# A minibinder on the helix and loop of an HNH nuclease domain

The surface this binder covers has two parts: a helix near the end of the target chain, and a neighbouring loop from early in the sequence. The target is a bacterial HNH nuclease domain-containing protein, and the binder is a 66-residue miniprotein.

Target sequence: MTSNSISAELRKFVIQRASGCCEYCLIHQDFSIYTHEVDHIIAVKHGGETTADNLALSCLSCNRHKGSDFATIDQVTKEIVPLFNPRLQVWDEHFYIPNARIEGKTHIGQGTARLLQFNVPNRVLQRQVLMNQGQYP

Starting binder: MKIIPFEYIDYEGKTKEFKGDLEEFGNLVLAIYKKVREISKEVSEEEAEEILDKSLDKLLEYFESQ

The two are predicted to dock like this:
Amino acid sequence: MTSNSISAELRKFVIQRASGCCEYCLIHQDFSIYTHEVDHIIAVKHGGETTADNLALSCLSCNRHKGSDFATIDQVTKEIVPLFNPRLQVWDEHFYIPNARIEGKTHIGQGTARLLQFNVPNRVLQRQVLMNQGQYP
Amino acid sequence: MKIIPFEYIDYEGKTKEFKGDLEEFGNLVLAIYKKVREISKEVSEEEAEEILDKSLDKLLEYFESQ
Repeated sequence: MTSNSISAELRKFVIQRASGCCEYCLIHQDFSIYTHEVDHIIAVKHGGETTADNLALSCLSCNRHKGSDFATIDQVTKEIVPLFNPRLQVWDEHFYIPNARIEGKTHIGQGTARLLQFNVPNRVLQRQVLMNQGQYP
Repeated sequence: MKIIPFEYIDYEGKTKEFKGDLEEFGNLVLAIYKKVREISKEVSEEEAEEILDKSLDKLLEYFESQ
């Protein structure tokens, strides 16, 4: 039975699997004011397991805005929509990056971008700068 | 020199577009991030994020006034 704590070995694996990039917004941790965090995609309080299949590397902003949520409400249909899951879904099928903004292609992508606040001005600004320098994504 | 088309909200609530020296602006943005990363070791997350936001706002104001 795995514990709630994430072992150093498992953290290292998750970081290496993600190549140091947030698996939601794709920013590399070298460009953030804090190193990225390894955290549960489905929170432990919702029954999520502490295994590689339920862990993702995320920047502080994505981690904070996601919190323990794994779903949101679609603003148009008013239906429950799951958040993007980096272990089960392909990023490019749900998002695209027009002019340094991350926009959703699907209801999952749209809900994720909104809830995790991908496009607040300072995040868009940083991505613009990094893209112009060939360092994002 | 490249023009960066991005939007921000000015003090009157209006959307503005930055135009200026892209390389200089980009280098200053990244320098701010590096400086705040050092500061973050000494202050809370909320304080570091506030410093970051204020520093970027001042940078944008400077380039807008040019």

Nothing here is measured: the structures are predictions, and every judgement about binding is drawn from them.

At the start, the binder's second helix lies across Ile33 in the target's loop and Val129 in its helix, while the third reaches the target's Tyr34, Arg64 and Asn122. All substitutions are in the binder, and each mutant is built from, and compared with, the best design so far.

## The edges of the interface

What happens if we change phenylalanine 25 to tyrosine and arginine 37 to glutamine? The modelled interface deteriorates sharply, leaving no reliable pose. Before the change, Phe25 rests on the target's Leu125 and Val129, and Arg37 hydrogen-bonds to the target's backbone at Gln29 and Ser32. An added hydroxyl or a shortened reach could be responsible.

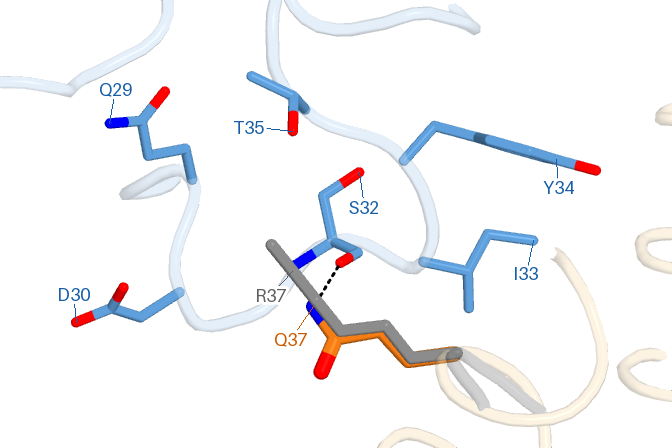
Arginine 37 to glutamine near the target's Gln29, Ser32 and Ile33, with the old side chain gray, the new one orange and the target blue. In every panel, a dashed line is a polar contact in that particular model; the discussion ignores those that don't recur across predictions.

How about leucine 22 to tyrosine, valine 29 to tryptophan, alanine 48 to aspartate and aspartate 53 to serine? The predicted loss is large, and the binder cannot be placed with confidence. The original residues meet the target's Asn132, Val129, Tyr34 and Asn122, respectively. Tryptophan may crowd the helix, but four simultaneous substitutions hide the cause.

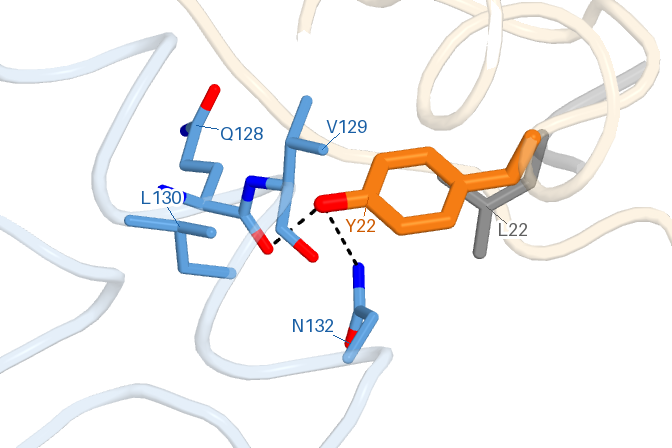
Leucine 22 to tyrosine near the target's Val129 and Asn132.

What does leucine 60 to lysine do? The modelled interface improves, and we keep the substitution. The leucine has no lasting contact, whereas lysine lies against the target's Leu125 and hydrogen-bonds to its Asn122. A hydrocarbon stem with a polar tip can serve both kinds of neighbour, which seems to outweigh the binder's Leu22 leaving the target's Asn132.

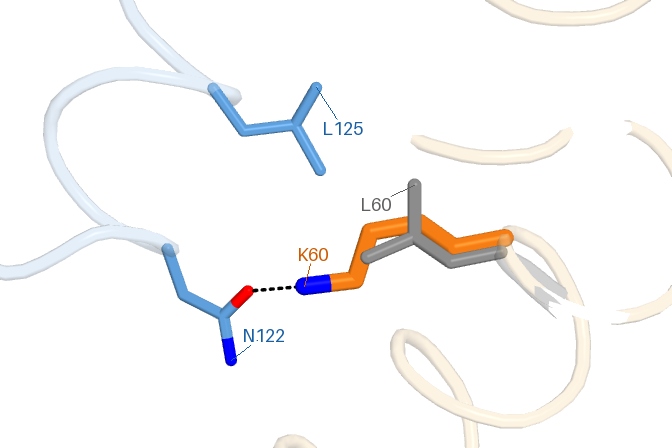
Leucine 60 to lysine beside the target's Asn122 and Leu125.

And phenylalanine 63 to leucine? This brings a predicted loss. Neither side chain touches the target consistently, so the contacts offer no explanation.

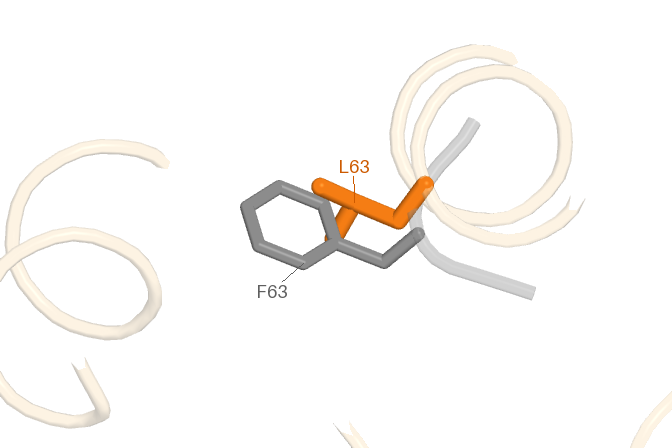
Phenylalanine 63 to leucine, with no target residue near enough to draw.

## The second helix and its neighbours

What if arginine 37 to lysine accompanies phenylalanine 63 to leucine? Again the modelled interface deteriorates. Lysine still leans on the target's Ile33 but gives up arginine's hydrogen bonds to the loop backbone. Since Leu63 alone also produces a loss, we cannot blame the lysine.

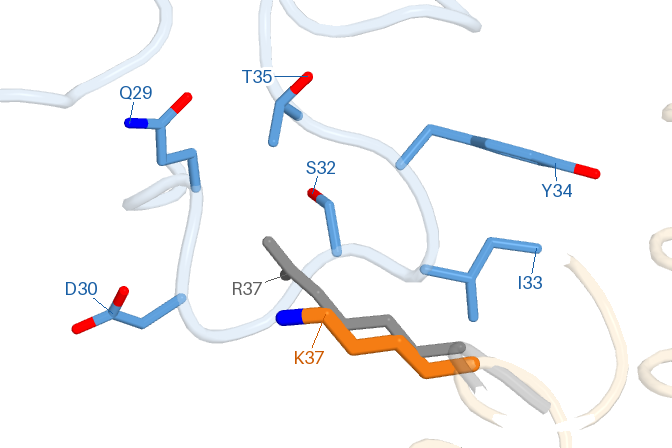
Arginine 37 to lysine near the target's Gln29, Ser32 and Ile33.

Now, what of tyrosine 33 to phenylalanine with phenylalanine 63 to leucine? Here the predicted loss is large. The ring at 33 keeps the target's Gln126 but leaves its Ile33, as does the binder's Leu52; new contacts from the binder's Val29 and Arg37 do not compensate. The drop exceeds that of Leu63 alone, suggesting that removing the hydroxyl is costly in this setting.

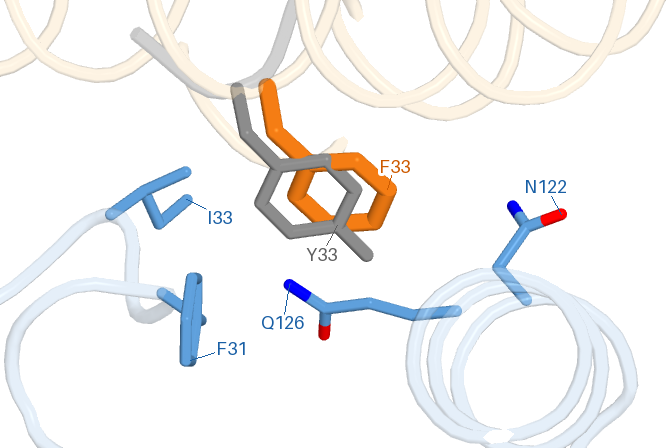
Tyrosine 33 to phenylalanine near the target's Ile33 and Gln126.

What follows from valine 29 to proline and aspartate 53 to threonine? We get a predicted gain, and both are carried forward. The binder shifts on the target. Valine meets only the target's Val129, while proline also reaches Leu130 and Gln133; threonine loses aspartate's hydrogen bond to Asn122 and merely grazes the helix.

In the new pose, the binder's Leu30 moves from the target's Val129 to its Asp30 and Phe31, Asn27 swaps a hydrogen bond with the target's Gln133 for one with Gln135, and Phe25 leaves the target's Leu125. Proline is often tolerated near the start of a helix and may favor this seating, though neither substitution is tested alone.

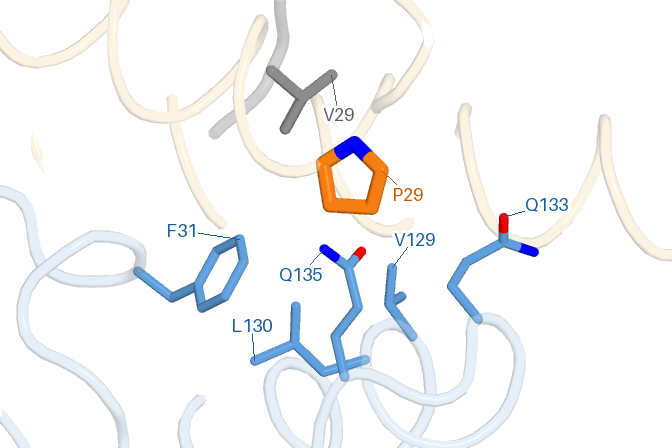
Valine 29 to proline near the target's Val129, Leu130 and Gln133, with the old binder laid onto the new pose.

How do tyrosine 33 to valine and alanine 48 to tryptophan fare? Predicted binding falls steeply, and no dependable pose emerges. Tyr33 by now covers the target's Phe31 and Ser32 and hydrogen-bonds to its Gln126, while Ala48 brushes its Ile33 and Tyr34. The pair plausibly opens a gap at one site and crowds the other.

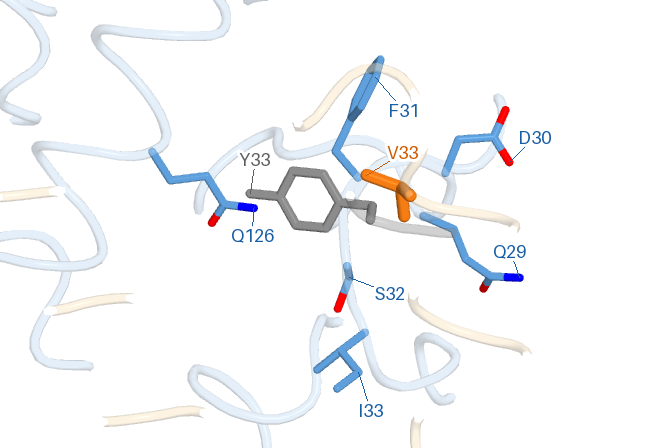
Tyrosine 33 to valine near the target's Phe31, Ser32 and Gln126.

Does asparagine 27 to aspartate make a difference? The modelled interface holds level, and asparagine stays. Both residues hydrogen-bond to the target's Gln135, probably because each offers an acceptor oxygen at the same reach.

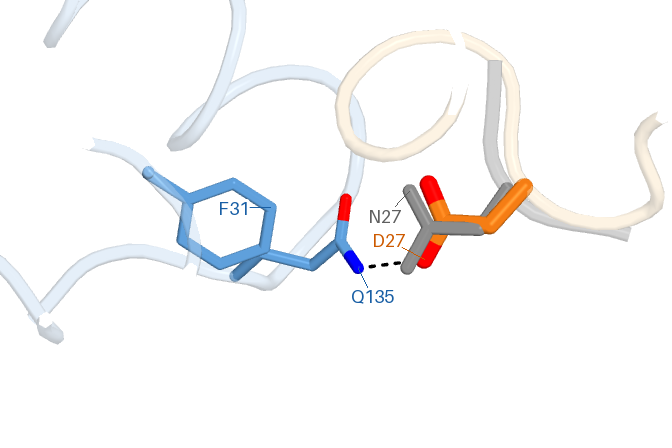
Asparagine 27 to aspartate beside the target's Phe31 and Gln135.

What about valine 36 to threonine and arginine 37 to tryptophan? A large predicted loss follows, with no trustworthy placement. Both original residues press on the target's Ile33, and arginine also bonds to the loop backbone. A hydroxyl beside that oily side chain, or a bulky ring replacing a flexible chain, could spoil the fit.

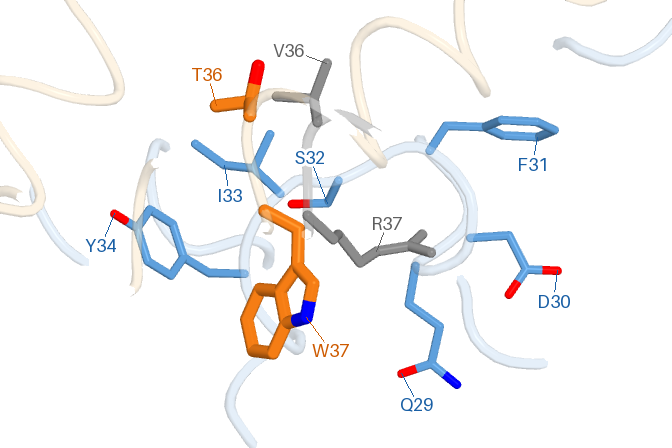
Valine 36 to threonine and arginine 37 to tryptophan near the target's Asp30, Ser32 and Ile33.

Suppose we combine proline 5 to glutamate, glutamate 12 to lysine, tyrosine 33 to phenylalanine and arginine 37 to lysine: what then? The modelled interface improves, and all four are retained. Positions 5 and 12 lie away from the target. Phe33 still covers the target's Phe31 and Ser32, and Lys37 its Ile33, but both positions lose their hydrogen bonds. The binder's Lys60 regains contact with the target's Leu125.

These contacts do not clearly explain the gain, and no single substitution earns the credit. Still, Phe33 and Lys37 both appeared in earlier losses, so a substitution must be judged with its companions and its pose.

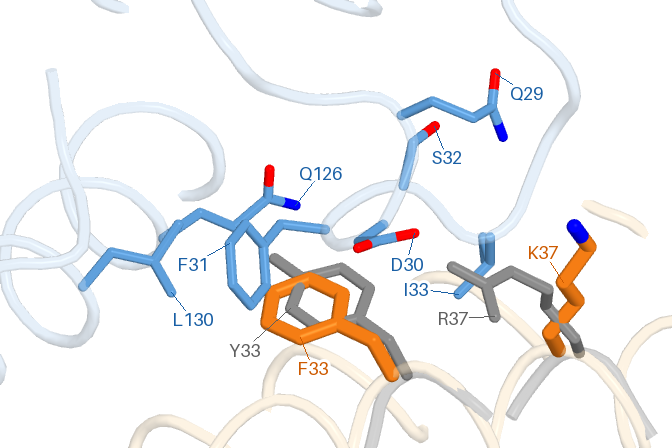
Tyrosine 33 to phenylalanine and arginine 37 to lysine near the target's Phe31, Ser32, Ile33 and Gln126.

## The third helix and the surrounding positions

What comes of lysine 60 to phenylalanine? The result is a predicted loss. The ring touches the target's Leu125, Gln128 and Val129, but cannot supply the hydrogen bond lysine now makes to Gln128. Lysine has outperformed both leucine and phenylalanine, so a polar tip appears valuable here.

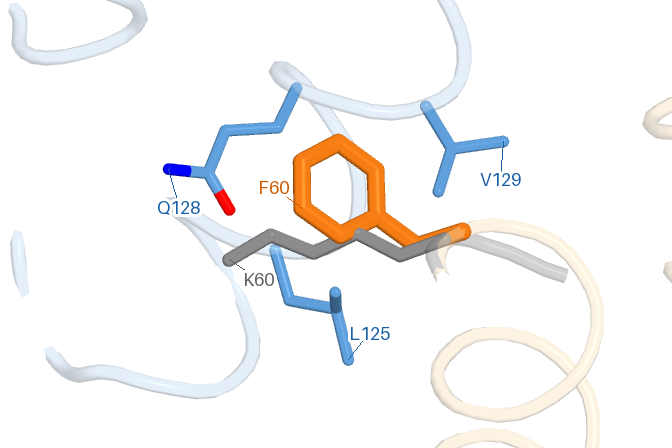
Lysine 60 to phenylalanine beside the target's Leu125, Gln128 and Val129.

Does leucine 28 to glutamine matter? Predicted binding is essentially unchanged, and we keep leucine. Neither residue at this binder loop position makes steady contact with the target.

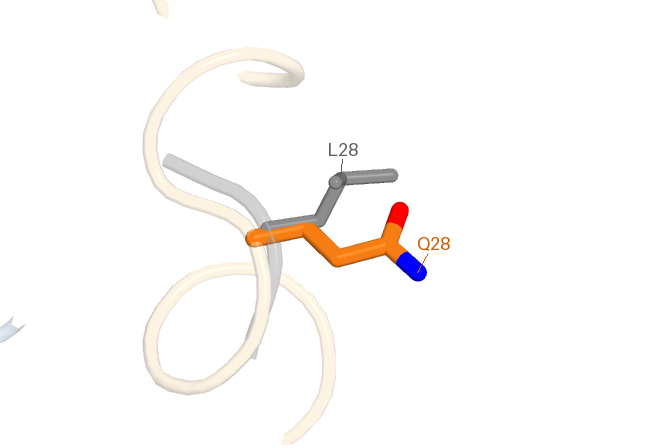
Leucine 28 to glutamine, with no target residue within drawing range.

How does the design respond to glutamate 49 to leucine with phenylalanine 63 to leucine? The modelled interface deteriorates severely, and the pose becomes uncertain. Glu49 only skims the target's Tyr34, but Phe63 now spreads over its Val129, Asn132 and Gln133. Losing that ring is the likelier cause, though it is not isolated here.

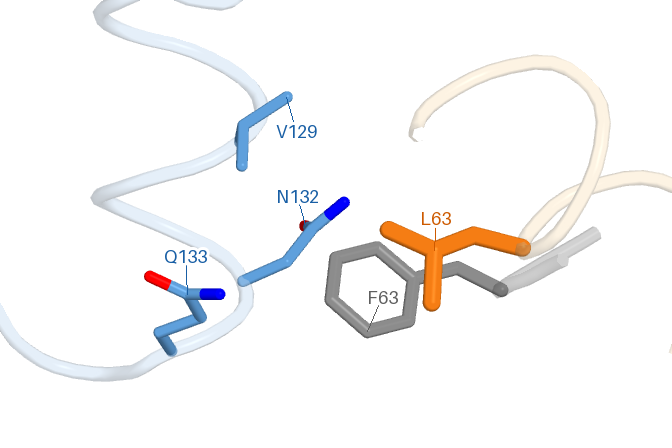
Phenylalanine 63 to leucine near the target's Val129, Asn132 and Gln133.

And threonine 53 to leucine? The modelled interface deteriorates. Leucine settles against the target's Asn122, which threonine hardly reaches, but the binder's Leu52 comes away from the target's Ile33. Extra bulk may lever the neighbouring residue off the loop.

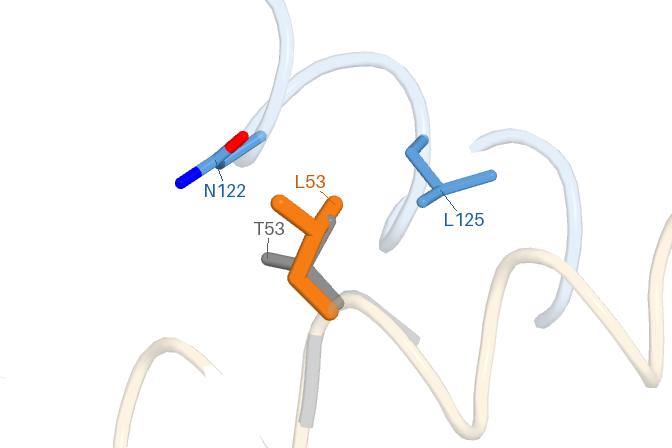
Threonine 53 to leucine beside the target's Asn122 and Leu125.

Where do phenylalanine 33 to valine and phenylalanine 63 to glutamate take us? They lead to a large predicted loss. Valine keeps the target's Phe31 but loses Ser32; glutamate trades broad packing for a hydrogen bond to the target's Gln133. The binder's Lys60 also leaves the target's Leu125. The new bond apparently cannot replace the surface two rings cover.

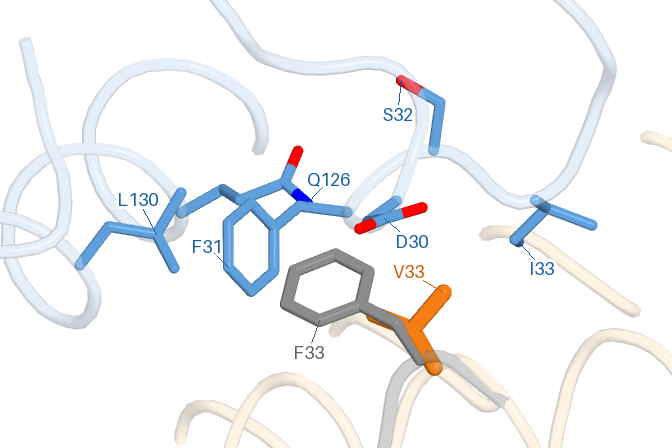
Phenylalanine 33 to valine near the target's Phe31 and Ser32.

What is the effect of alanine 48 to leucine? Predicted binding drops heavily, with no credible pose. Alanine only brushes the target's Ile33 and Tyr34, yet every replacement tried belongs to a large loss. This lone substitution suggests there is little room here, whether against the target or within the binder.

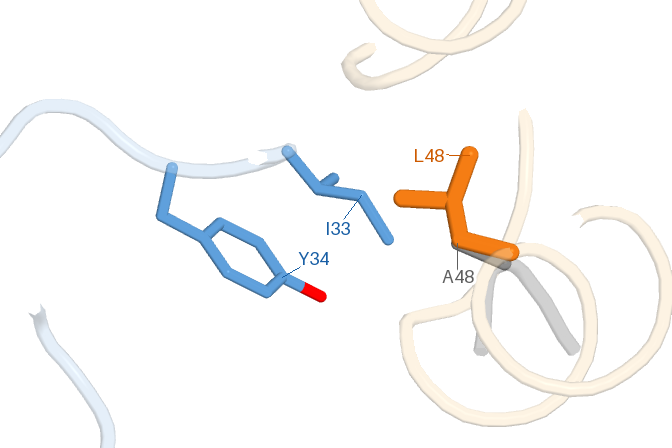
Alanine 48 to leucine beside the target's Ile33 and Tyr34.

What about leucine 30 to alanine, glutamate 45 to leucine, glutamate 49 to arginine and phenylalanine 63 to tyrosine? The modelled interface deteriorates greatly, and no pose is convincing. Alanine lacks leucine's reach toward the target's Asp30 and Phe31. Leu45 cannot keep glutamate's salt bridge to the target's Arg64, Arg49 may repel that same residue, and Tyr63 adds a hydroxyl near the target's helix. Any of these could contribute.

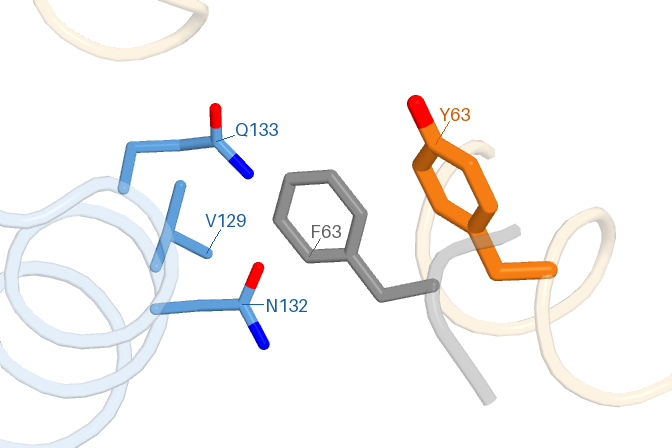
Phenylalanine 63 to tyrosine near the target's Val129, Asn132 and Gln133, with the mutant laid onto the earlier pose.

How do proline 29 to phenylalanine, glutamate 45 to serine, leucine 59 to phenylalanine and phenylalanine 63 to leucine work together? The predicted loss is large, and the binder's position is unresolved. Positions 29, 59 and 63 all meet the target's Val129, so two new rings may overfill that space. Serine also forfeits the salt bridge to the target's Arg64, and we cannot separate these effects.

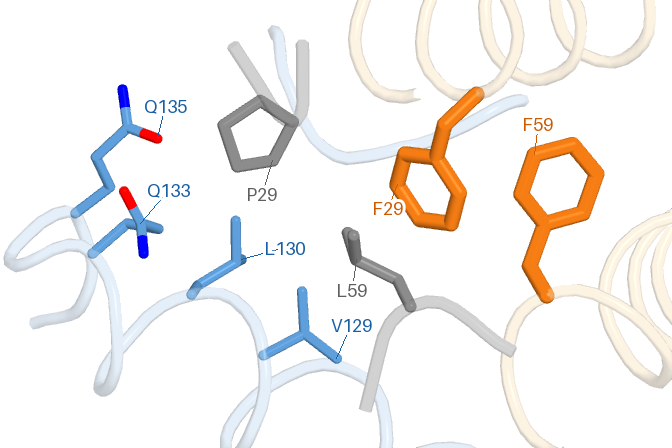
Proline 29 and leucine 59 to phenylalanine near the target's Val129 and Gln133, with the mutant laid onto the earlier pose.

## The interface as a whole

The best design overall carries Glu5, Lys12, Pro29, Phe33, Lys37, Thr53 and Lys60. Its modelled interface is confident and greatly improved over the start.

Final binder: MKIIEFEYIDYKGKTKEFKGDLEEFGNLPLAIFKKVKEISKEVSEEEAEEILTKSLDKLKEYFESQ

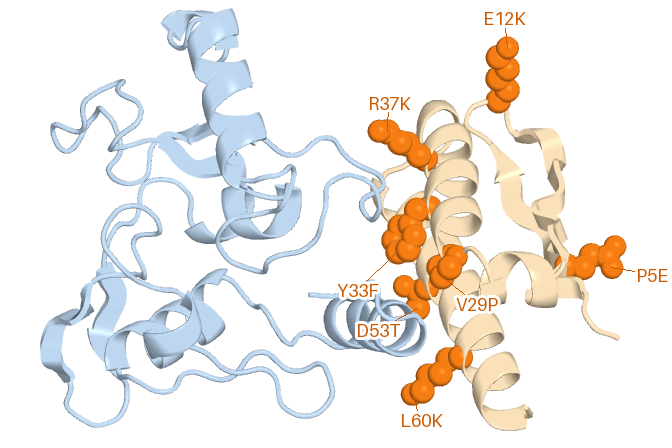
The final complex, with the target pale blue, the binder pale orange and the substituted side chains as orange spheres.

What does this target want? Along its helix, the predictions favor nonpolar packing around Val129 from the binder's Pro29, Leu56, Leu59 and Phe63. They also favor a long, polar-tipped residue at binder position 60, where lysine rests on the target's Leu125 and bonds to its Gln128. The backbone of the binder's Gly26 adds a hydrogen bond to the target's Gln133.

Along the target's loop, the favored arrangement puts the binder's Leu30 and an aromatic ring at 33 against Phe31, and surrounds the target's Ile33 with Val36, Leu52 and the flexible stem of Lys37. The binder's acidic Glu45 pairs with the target's Arg64, though its contribution is never tested alone.

The predictions argue against enlarging binder positions 48 or 53, or replacing Lys60 or Phe63 with the nonpolar residues tried. Valine at 33 and large rings at 29, 37 or 59 also look unfavorable, with the caution that these appear only alongside other substitutions.